The target is a 4'-phosphopantetheinyl transferase domain-containing protein from Hypocreales.

Target sequence: MKPPRFFPLPINIGTDICQISRIQAIVSGPRGSRFVDRILAPEERQTMKQRGLDVAESKNRESQSYADDLRKQAAFLAGRFAAKEAAIKAHSHRRLTFHDVIIEPRRNLLPEVSGSRLGSGPPVARIKGKTEADEDETAMVSISHDGDYATAVVLAHDPSVTRAPEA

Starting minibinder sequence: DEAARLRAENEQLLDGLRFYTLDIAERIARPLPDDTPEEVAYRAEARDFLRRFEALAAEAERDPSRLPELRRLVDDYLDAVEAR

Predicted structure:
């Protein structure tokens, strides 16, 4: 039996599923702020703030309003957590951190193309270059929420998937 | 009942910590072909944390008064990871 040929494209796929109620438990605990900061880069924290997803620490923690706010925050964070885990899985040749993966609207990658907002389309993942001299790369990402779960899939460049062609 | 409350808090903490911190540590502990000596040390720190967390978490399940020690272990590891 011959070994199978390598997959012919230098791409890889990652997926992850994240339970929203588990995220909600973490963010409601004493280290919720550190969890958010660990998962989200500063520009992503700004997005969370702009969407009104911050939860005031002084709010009545037993109110339904507080519970609703926590749930919304947890759902957003669960989606971003799943997307970043999927991206990490799709980069078998690198040790990425959560801050190396930035989930952003597609329009942010092409700001010079249009003077108007035409709708964002699906999000993209910006993968920071290995060094300051390396360019960032994009990866395709899709995120879905249903019930108590968020899931994501990422397609990314991974040169280790194929045998290196001769230059 | 204080004992029951401490057990509930411990269970919630362990569930959250397992999902959050252990997943991060296990990902860092994965070797890569081109690891530098610095990355080898980083991996070793993660493996040490996983070993210590597992042992202390088992003790905290039996004795919730050990929960502050578990939280400190997690805090120290997260601080080290964040400093990189």
């Amino acid at each position: 039996m011959k070994p199978p040929r390598f997959f012919p494209l230098p791409i890889n796929i990652g997926t992850d599923i994240c339970q929203i109620s588990r995220i909600q438990a973490i963010v409601s605990g004493p280290r919720g702020s550190r969890f958010v900061d660990r998962i989200l880069a500063p520009e992503e924290r700004q997005t969370m703030k702009q969407r009104g997803l911050d939860v005031a620490e002084s709010k009545n923690r037993e109110s339904q309003s507080y519970a609703d706010d926590l749930r919304k925050q947890a759902a957003f964070l669960a989606g971003r957590f799943a997307a970043k885990e999927a991206a990490i899985k799709a980069h078998s040749h690198r040790r990425l951190t959560f801050h190396d993966v930035i989930i952003e609207p597609r329009r942010n990658l092409l700001p010079e193309v249009s003077g108007s907002r035409l709708g964002s389309g699906p999000p993209v993942a910006r993968i920071k270059g290995k060094t300051e001299a390396d360019e960032d790369e994009t990866a395709m990402v899709s995120i879905s929420h249903d019930g108590d779960y968020a899931t994501a899939v990422v397609l990314a460049h991974d040169p280790s998937v194929t045998r290196a062609p001769e230059a | 009942d204080e004992a029951a409350r401490l057990r509930a808090e411990n269970e919630q903490l362990l569930d959250g910590l397992r999902f959050y911190t252990l997943d991060i540590a296990e990902r860092i502990a994965r070797p890569l072909p081109d690891d530098t000596p610095e990355e080898v040390a980083y991996r070793a720190e993660a493996r040490d944390f996983l070993r210590r967390f597992e042992a202390l978490a088992a003790e905290a399940e039996r004795d919730p008064s050990r929960l502050p020690e578990l939280r400190r272990l997690v805090d120290d590891y997260l601080d080290a990871v964040e400093a990189r």

All structures and outcomes here are computed predictions of interface quality, untested by experiment.

The first mutant, F19V in the binder's first helix, has lower predicted affinity than the starting design. Phe19 rests against the target's Cys18, Arg22 and Phe81, whereas with valine the binder cannot be placed reliably. A short, branched side chain probably cannot fill the space the ring occupies.

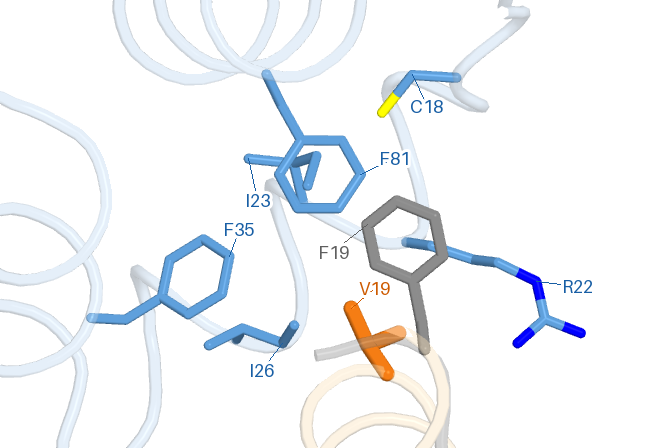
F19V, with the old side chain gray, the new one orange, and target residues including Cys18, Arg22 and Phe81 blue. The close-ups each come from a single predicted structure, whose polar contacts are dashed; the text follows the consensus of the predictions, so the two can differ.

D79N, in the third helix, comes out behind in the prediction. Asp79 forms a salt bridge with the target's Arg34; asparagine keeps the shape but drops the charge, and the docking becomes uncertain. That charge may matter to the interface as it stands.

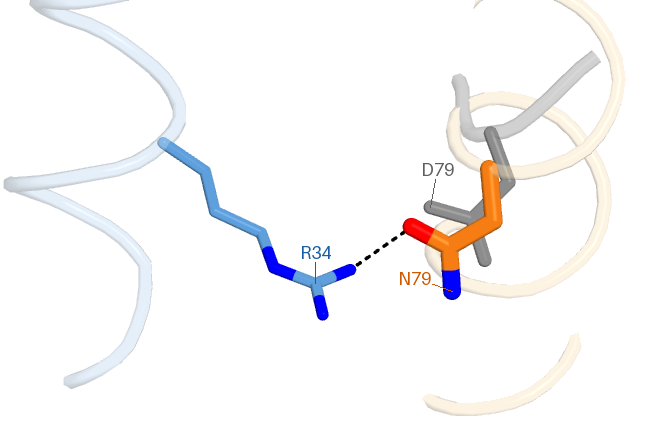
D79N beside target Arg34.

With R27E, in the first helix, predicted affinity is lower. Arg27 pairs with the target's Glu85 and leans on its Ile88, while the mutant finds no convincing binding mode. Glutamate would face another carboxylate here, so repulsion is a likely cause.

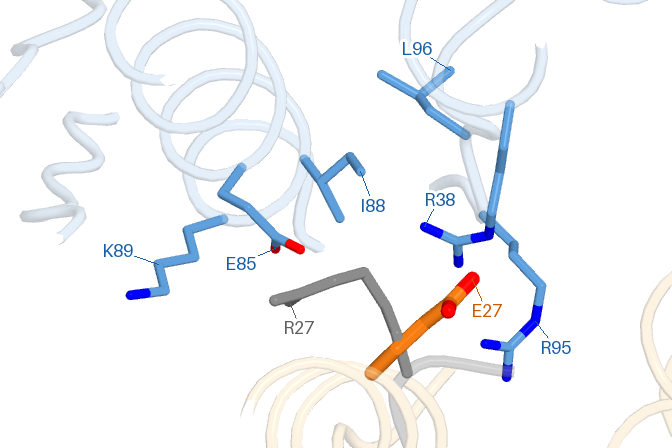
R27E among target residues including Glu85, Ile88 and Lys89.

D15R, earlier in that helix, also falls behind in the prediction. The edit removes Asp15's salt bridge to target Arg22, and no dependable complex emerges, plausibly because two positive side chains would now meet.

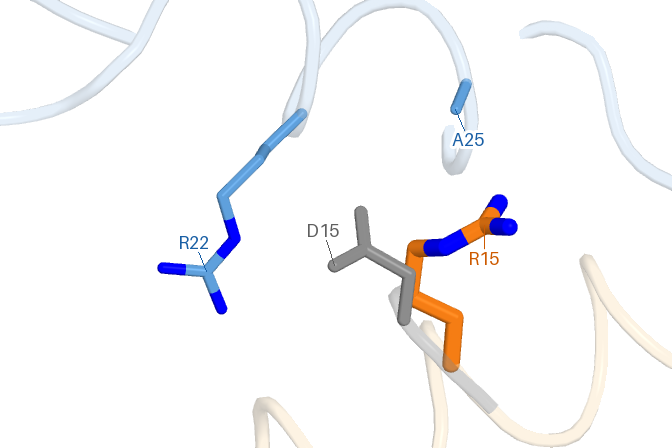
D15R with target Arg22 and Ala25.

R27V leaves predicted affinity about level, and the starting design remains the parent sequence. The binder shifts, and valine makes no lasting contact to replace those with target Glu85 and Ile88. Arginine thus looks dispensable, which suggests that R27E suffers mainly from the negative charge it adds.

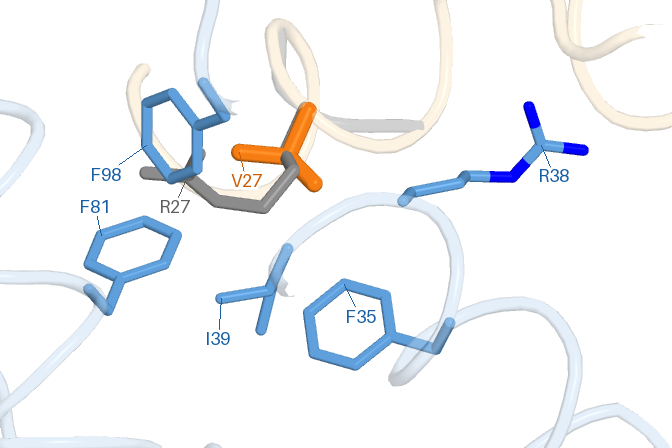
R27V, with the old binder overlaid on the new pose, near target Phe35, Arg38 and Phe98.

Predicted affinity drops for R30Y, in the loop after the first helix. Arg30 has a backbone hydrogen bond with target Arg95, and the mutant's placement is unreliable. Tyrosine could in principle make a backbone bond too, so this contact does not readily explain the loss.

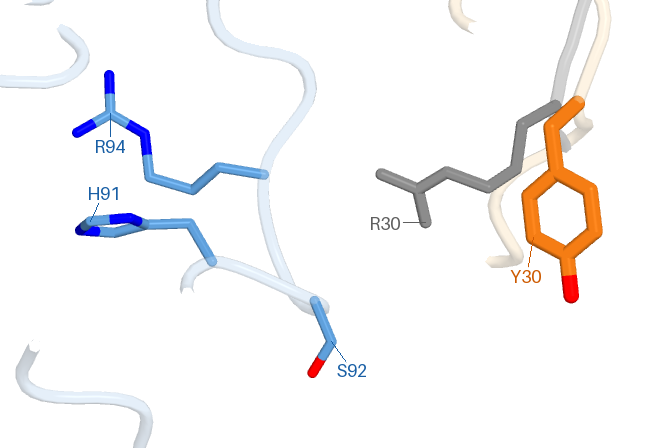
R30Y, overlaid on the earlier design's pose, near target His91, Ser92 and Arg94.

Y20E, in the first helix, comes out far ahead in the prediction and becomes the parent sequence. Tyr20 lies against the target's Phe35 and Arg38; glutamate still touches Phe35 and forms salt bridges with both Arg31 and Arg38. An acid seems much better matched to this basic patch than an aromatic ring. Elsewhere, binder Leu17 meets target Arg31, binder Phe19 reaches target Phe35, and binder Asp75 gains a backbone hydrogen bond with target Arg34, though binder Asp35 loses its bridge to target Arg95.

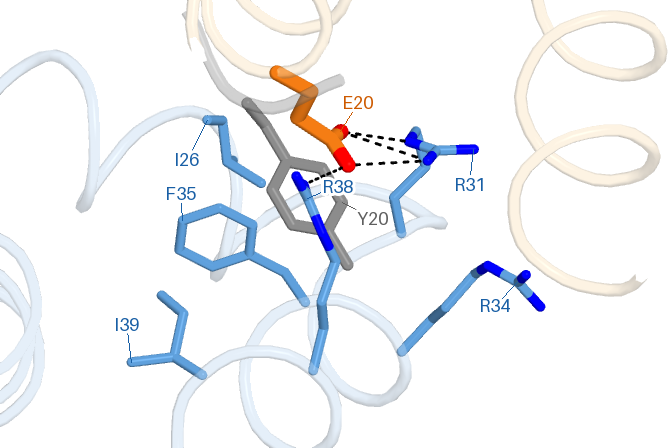
Y20E with target residues including Arg31, Phe35 and Arg38.

For E20K, predicted affinity is far lower than for the new parent sequence. Lysine puts a positive charge where Glu20 bridges the target's Arg31 and Arg38, and the binder no longer docks convincingly. This supports the idea that the sign of the charge matters here.

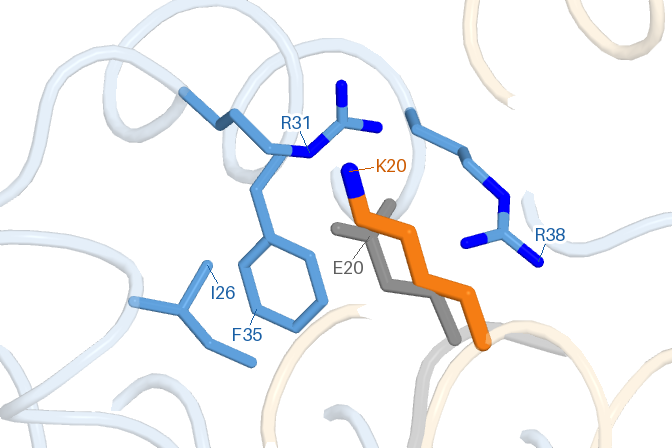
E20K, overlaid on the earlier design's pose, near target Arg31, Phe35 and Arg38.

The F19S mutant lands far behind in the prediction. In the parent sequence, Phe19 nestles among the target's Arg22, Ile23, Ile26, Phe35 and Phe81, and serine holds on to none of them. Binder Gln12 and Leu17 also lose their contacts, although binder Asp35 regains target Arg95. As with valine, a small residue apparently leaves this largely hydrophobic pocket unfilled.

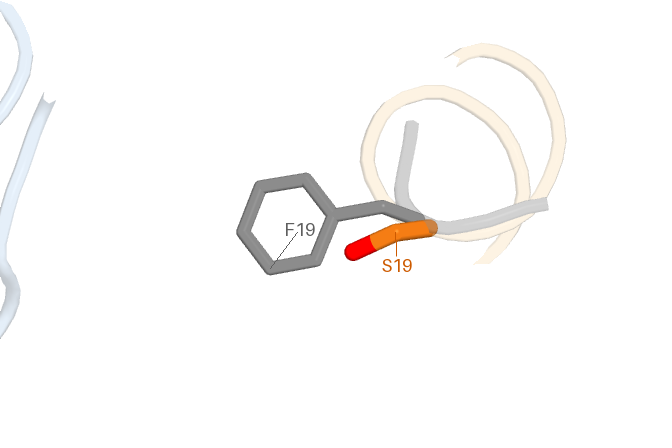
F19S, with the old binder overlaid on the new pose and no target residue near enough to draw.

I28F, late in the first helix, gives higher predicted affinity and is carried forward. Ile28 has no persistent partner, but phenylalanine lies against the target's Arg95 and Leu96 and makes a backbone hydrogen bond with Arg95. The larger ring probably reaches surface that isoleucine misses. The surroundings rearrange too: binder Asp35 bridges to target Arg95, binder Glu39 switches from that arginine to target Lys130, and binder Tyr42 leaves it. Binder Asp75 also loses its backbone bond with target Arg34.

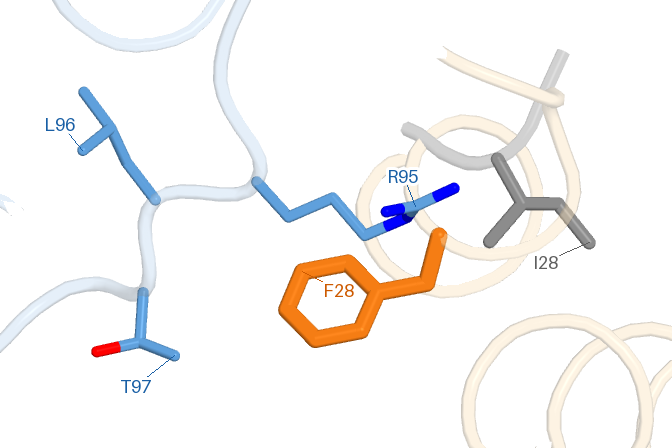
I28F, with the old binder overlaid on the new pose, beside target Arg95, Leu96 and Thr97.

In the second helix, E39Y lowers predicted affinity. Glu39's salt bridge to target Lys130 gives way to a glancing contact with target Arg95. Binder Glu20 picks up target Ile26, but binder Phe28 loses its backbone bond and its contact with target Leu96, so the bulky tyrosine may be unsettling that site.

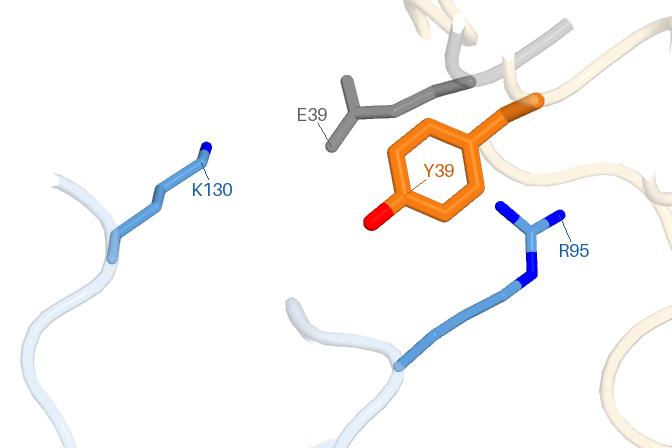
E39Y with target Arg95 and Lys130.

E39Q comes out about even in the prediction and is not kept. Glutamine likewise gives up target Lys130 and only grazes target Arg95, but binder Phe28 keeps its contacts, and binder Glu20 adds packing against target Arg38. Losing the salt bridge alone therefore seems insufficient to explain the tyrosine result.

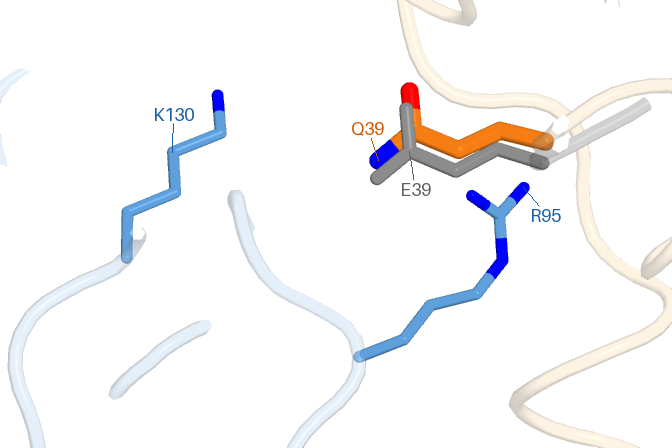
E39Q with target Arg95 and Lys130.

F28D trails the parent sequence in predicted affinity. Aspartate retains the backbone hydrogen bond with target Arg95 but loses the ring's packing against that residue and Leu96. New contacts from binder Glu20 to target Arg31 and from binder Glu82 to target Arg34 do not compensate. Even beside an arginine, nonpolar surface appears to be worth more here than a negative charge.

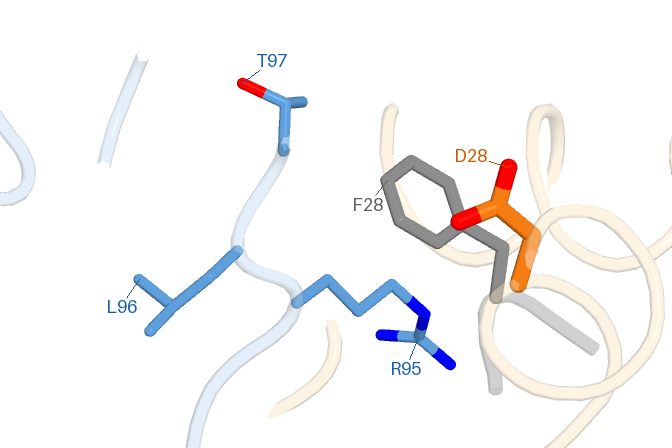
F28D beside target Arg95, Leu96 and Thr97.

D79N, now made on the parent sequence carrying Glu20 and Phe28, leaves predicted affinity essentially unchanged, and aspartate stays. The salt bridge to target Arg34 is exchanged for a hydrogen bond to target Arg38. The same edit sets the starting design back, so perhaps an interface better anchored elsewhere depends less on this charge.

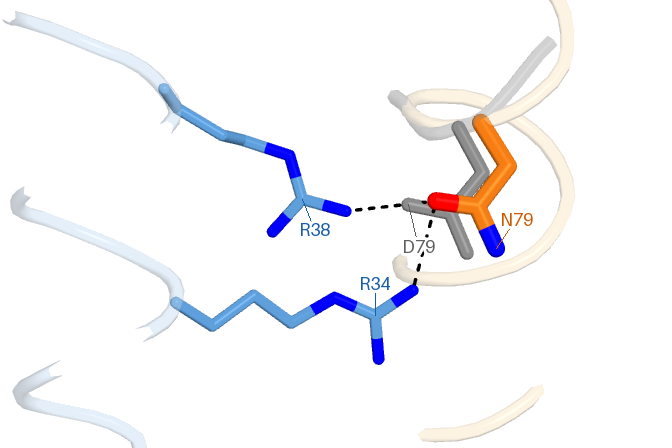
D79N with target Arg34 and Arg38.

R71E, in the third helix, moves ahead in the prediction and joins the parent sequence. Arg71 merely brushes the target's Arg31, whereas glutamate forms a salt bridge with it. Turning like charges into opposite ones probably accounts for the gain, despite binder Glu20 losing contact with target Phe35.

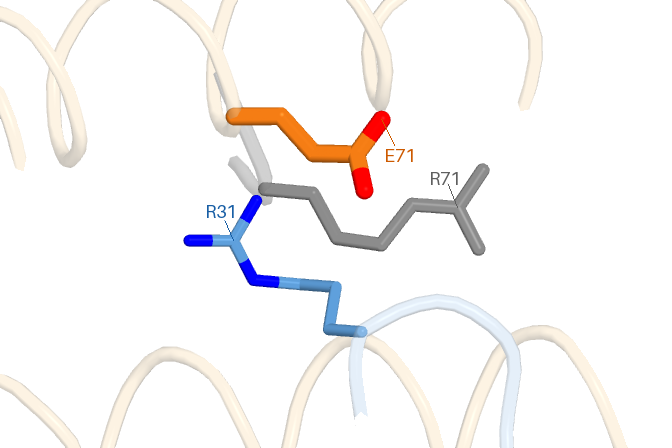
R71E beside target Arg31.

Predicted affinity is lower with L32D, in the loop after the first helix. Leu32 lies along the target's Arg94 and Arg95, and aspartate trades that packing for a salt bridge to Arg95. Binder Asp35 loses its own bridge to that arginine, and binder Phe28 loses its backbone bond and its contact with target Leu96. The new pair seems to displace an existing one at the expense of packing.

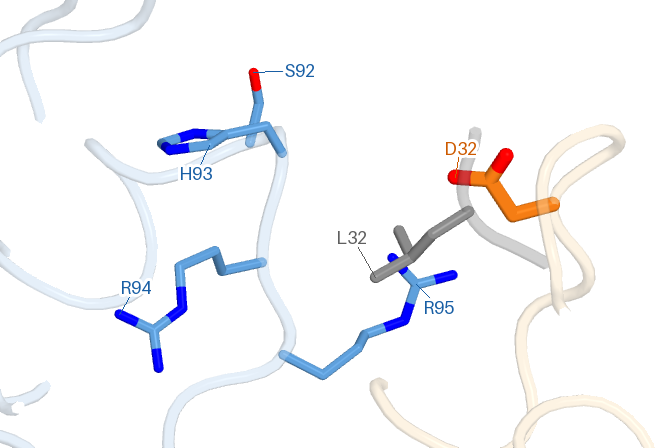
L32D with target Ser92, His93, Arg94 and Arg95.

The best design of the series combines Y20E, I28F and R71E. It comes out far ahead of the start in the prediction, with a confidently modelled interface.

Final sequence: DEAARLRAENEQLLDGLRFETLDIAERFARPLPDDTPEEVAYRAEARDFLRRFEALAAEAERDPSRLPELERLVDDYLDAVEAR

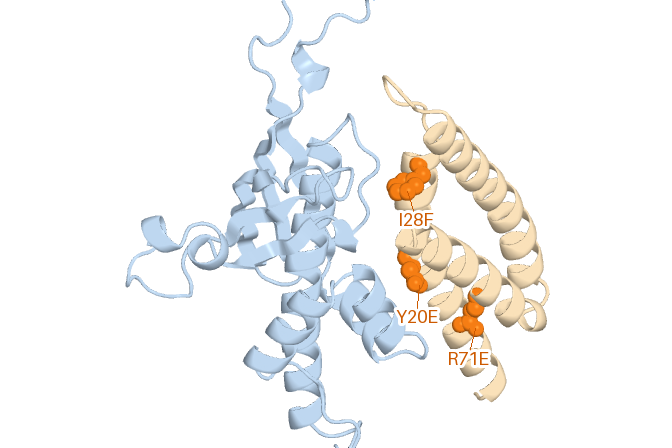
The final complex, with the target pale blue, the binder pale orange, and the side chains from Y20E, I28F and R71E as orange spheres.

Against this target, the predictions favor aromatic anchors combined with well-placed acids. Binder position 19 prefers a large hydrophobic ring for the pocket around target Ile23, Ile26, Phe35 and Phe81, and position 28 prefers one against target Arg95 and Leu96. Acids suit the arginines on the target's helices: binder Glu20 pairs with Arg31 and Arg38, binder Glu71 with Arg31, and binder Asp15 with Arg22. The binder's Asp75, Asp79 and Glu82 extend that network, though Asp79's charge matters in only one of the two backgrounds tried.

The predictions disfavor small residues at binder position 19, positive charge at 15, 20 or 71, glutamate at 27, and tyrosine at 30 or 39, while tolerating valine at 27 and glutamine at 39. They also caution against answering every target arginine with an acid: beside Arg95, binder positions 28 and 32 both do better with phenylalanine and leucine, respectively, than with aspartate.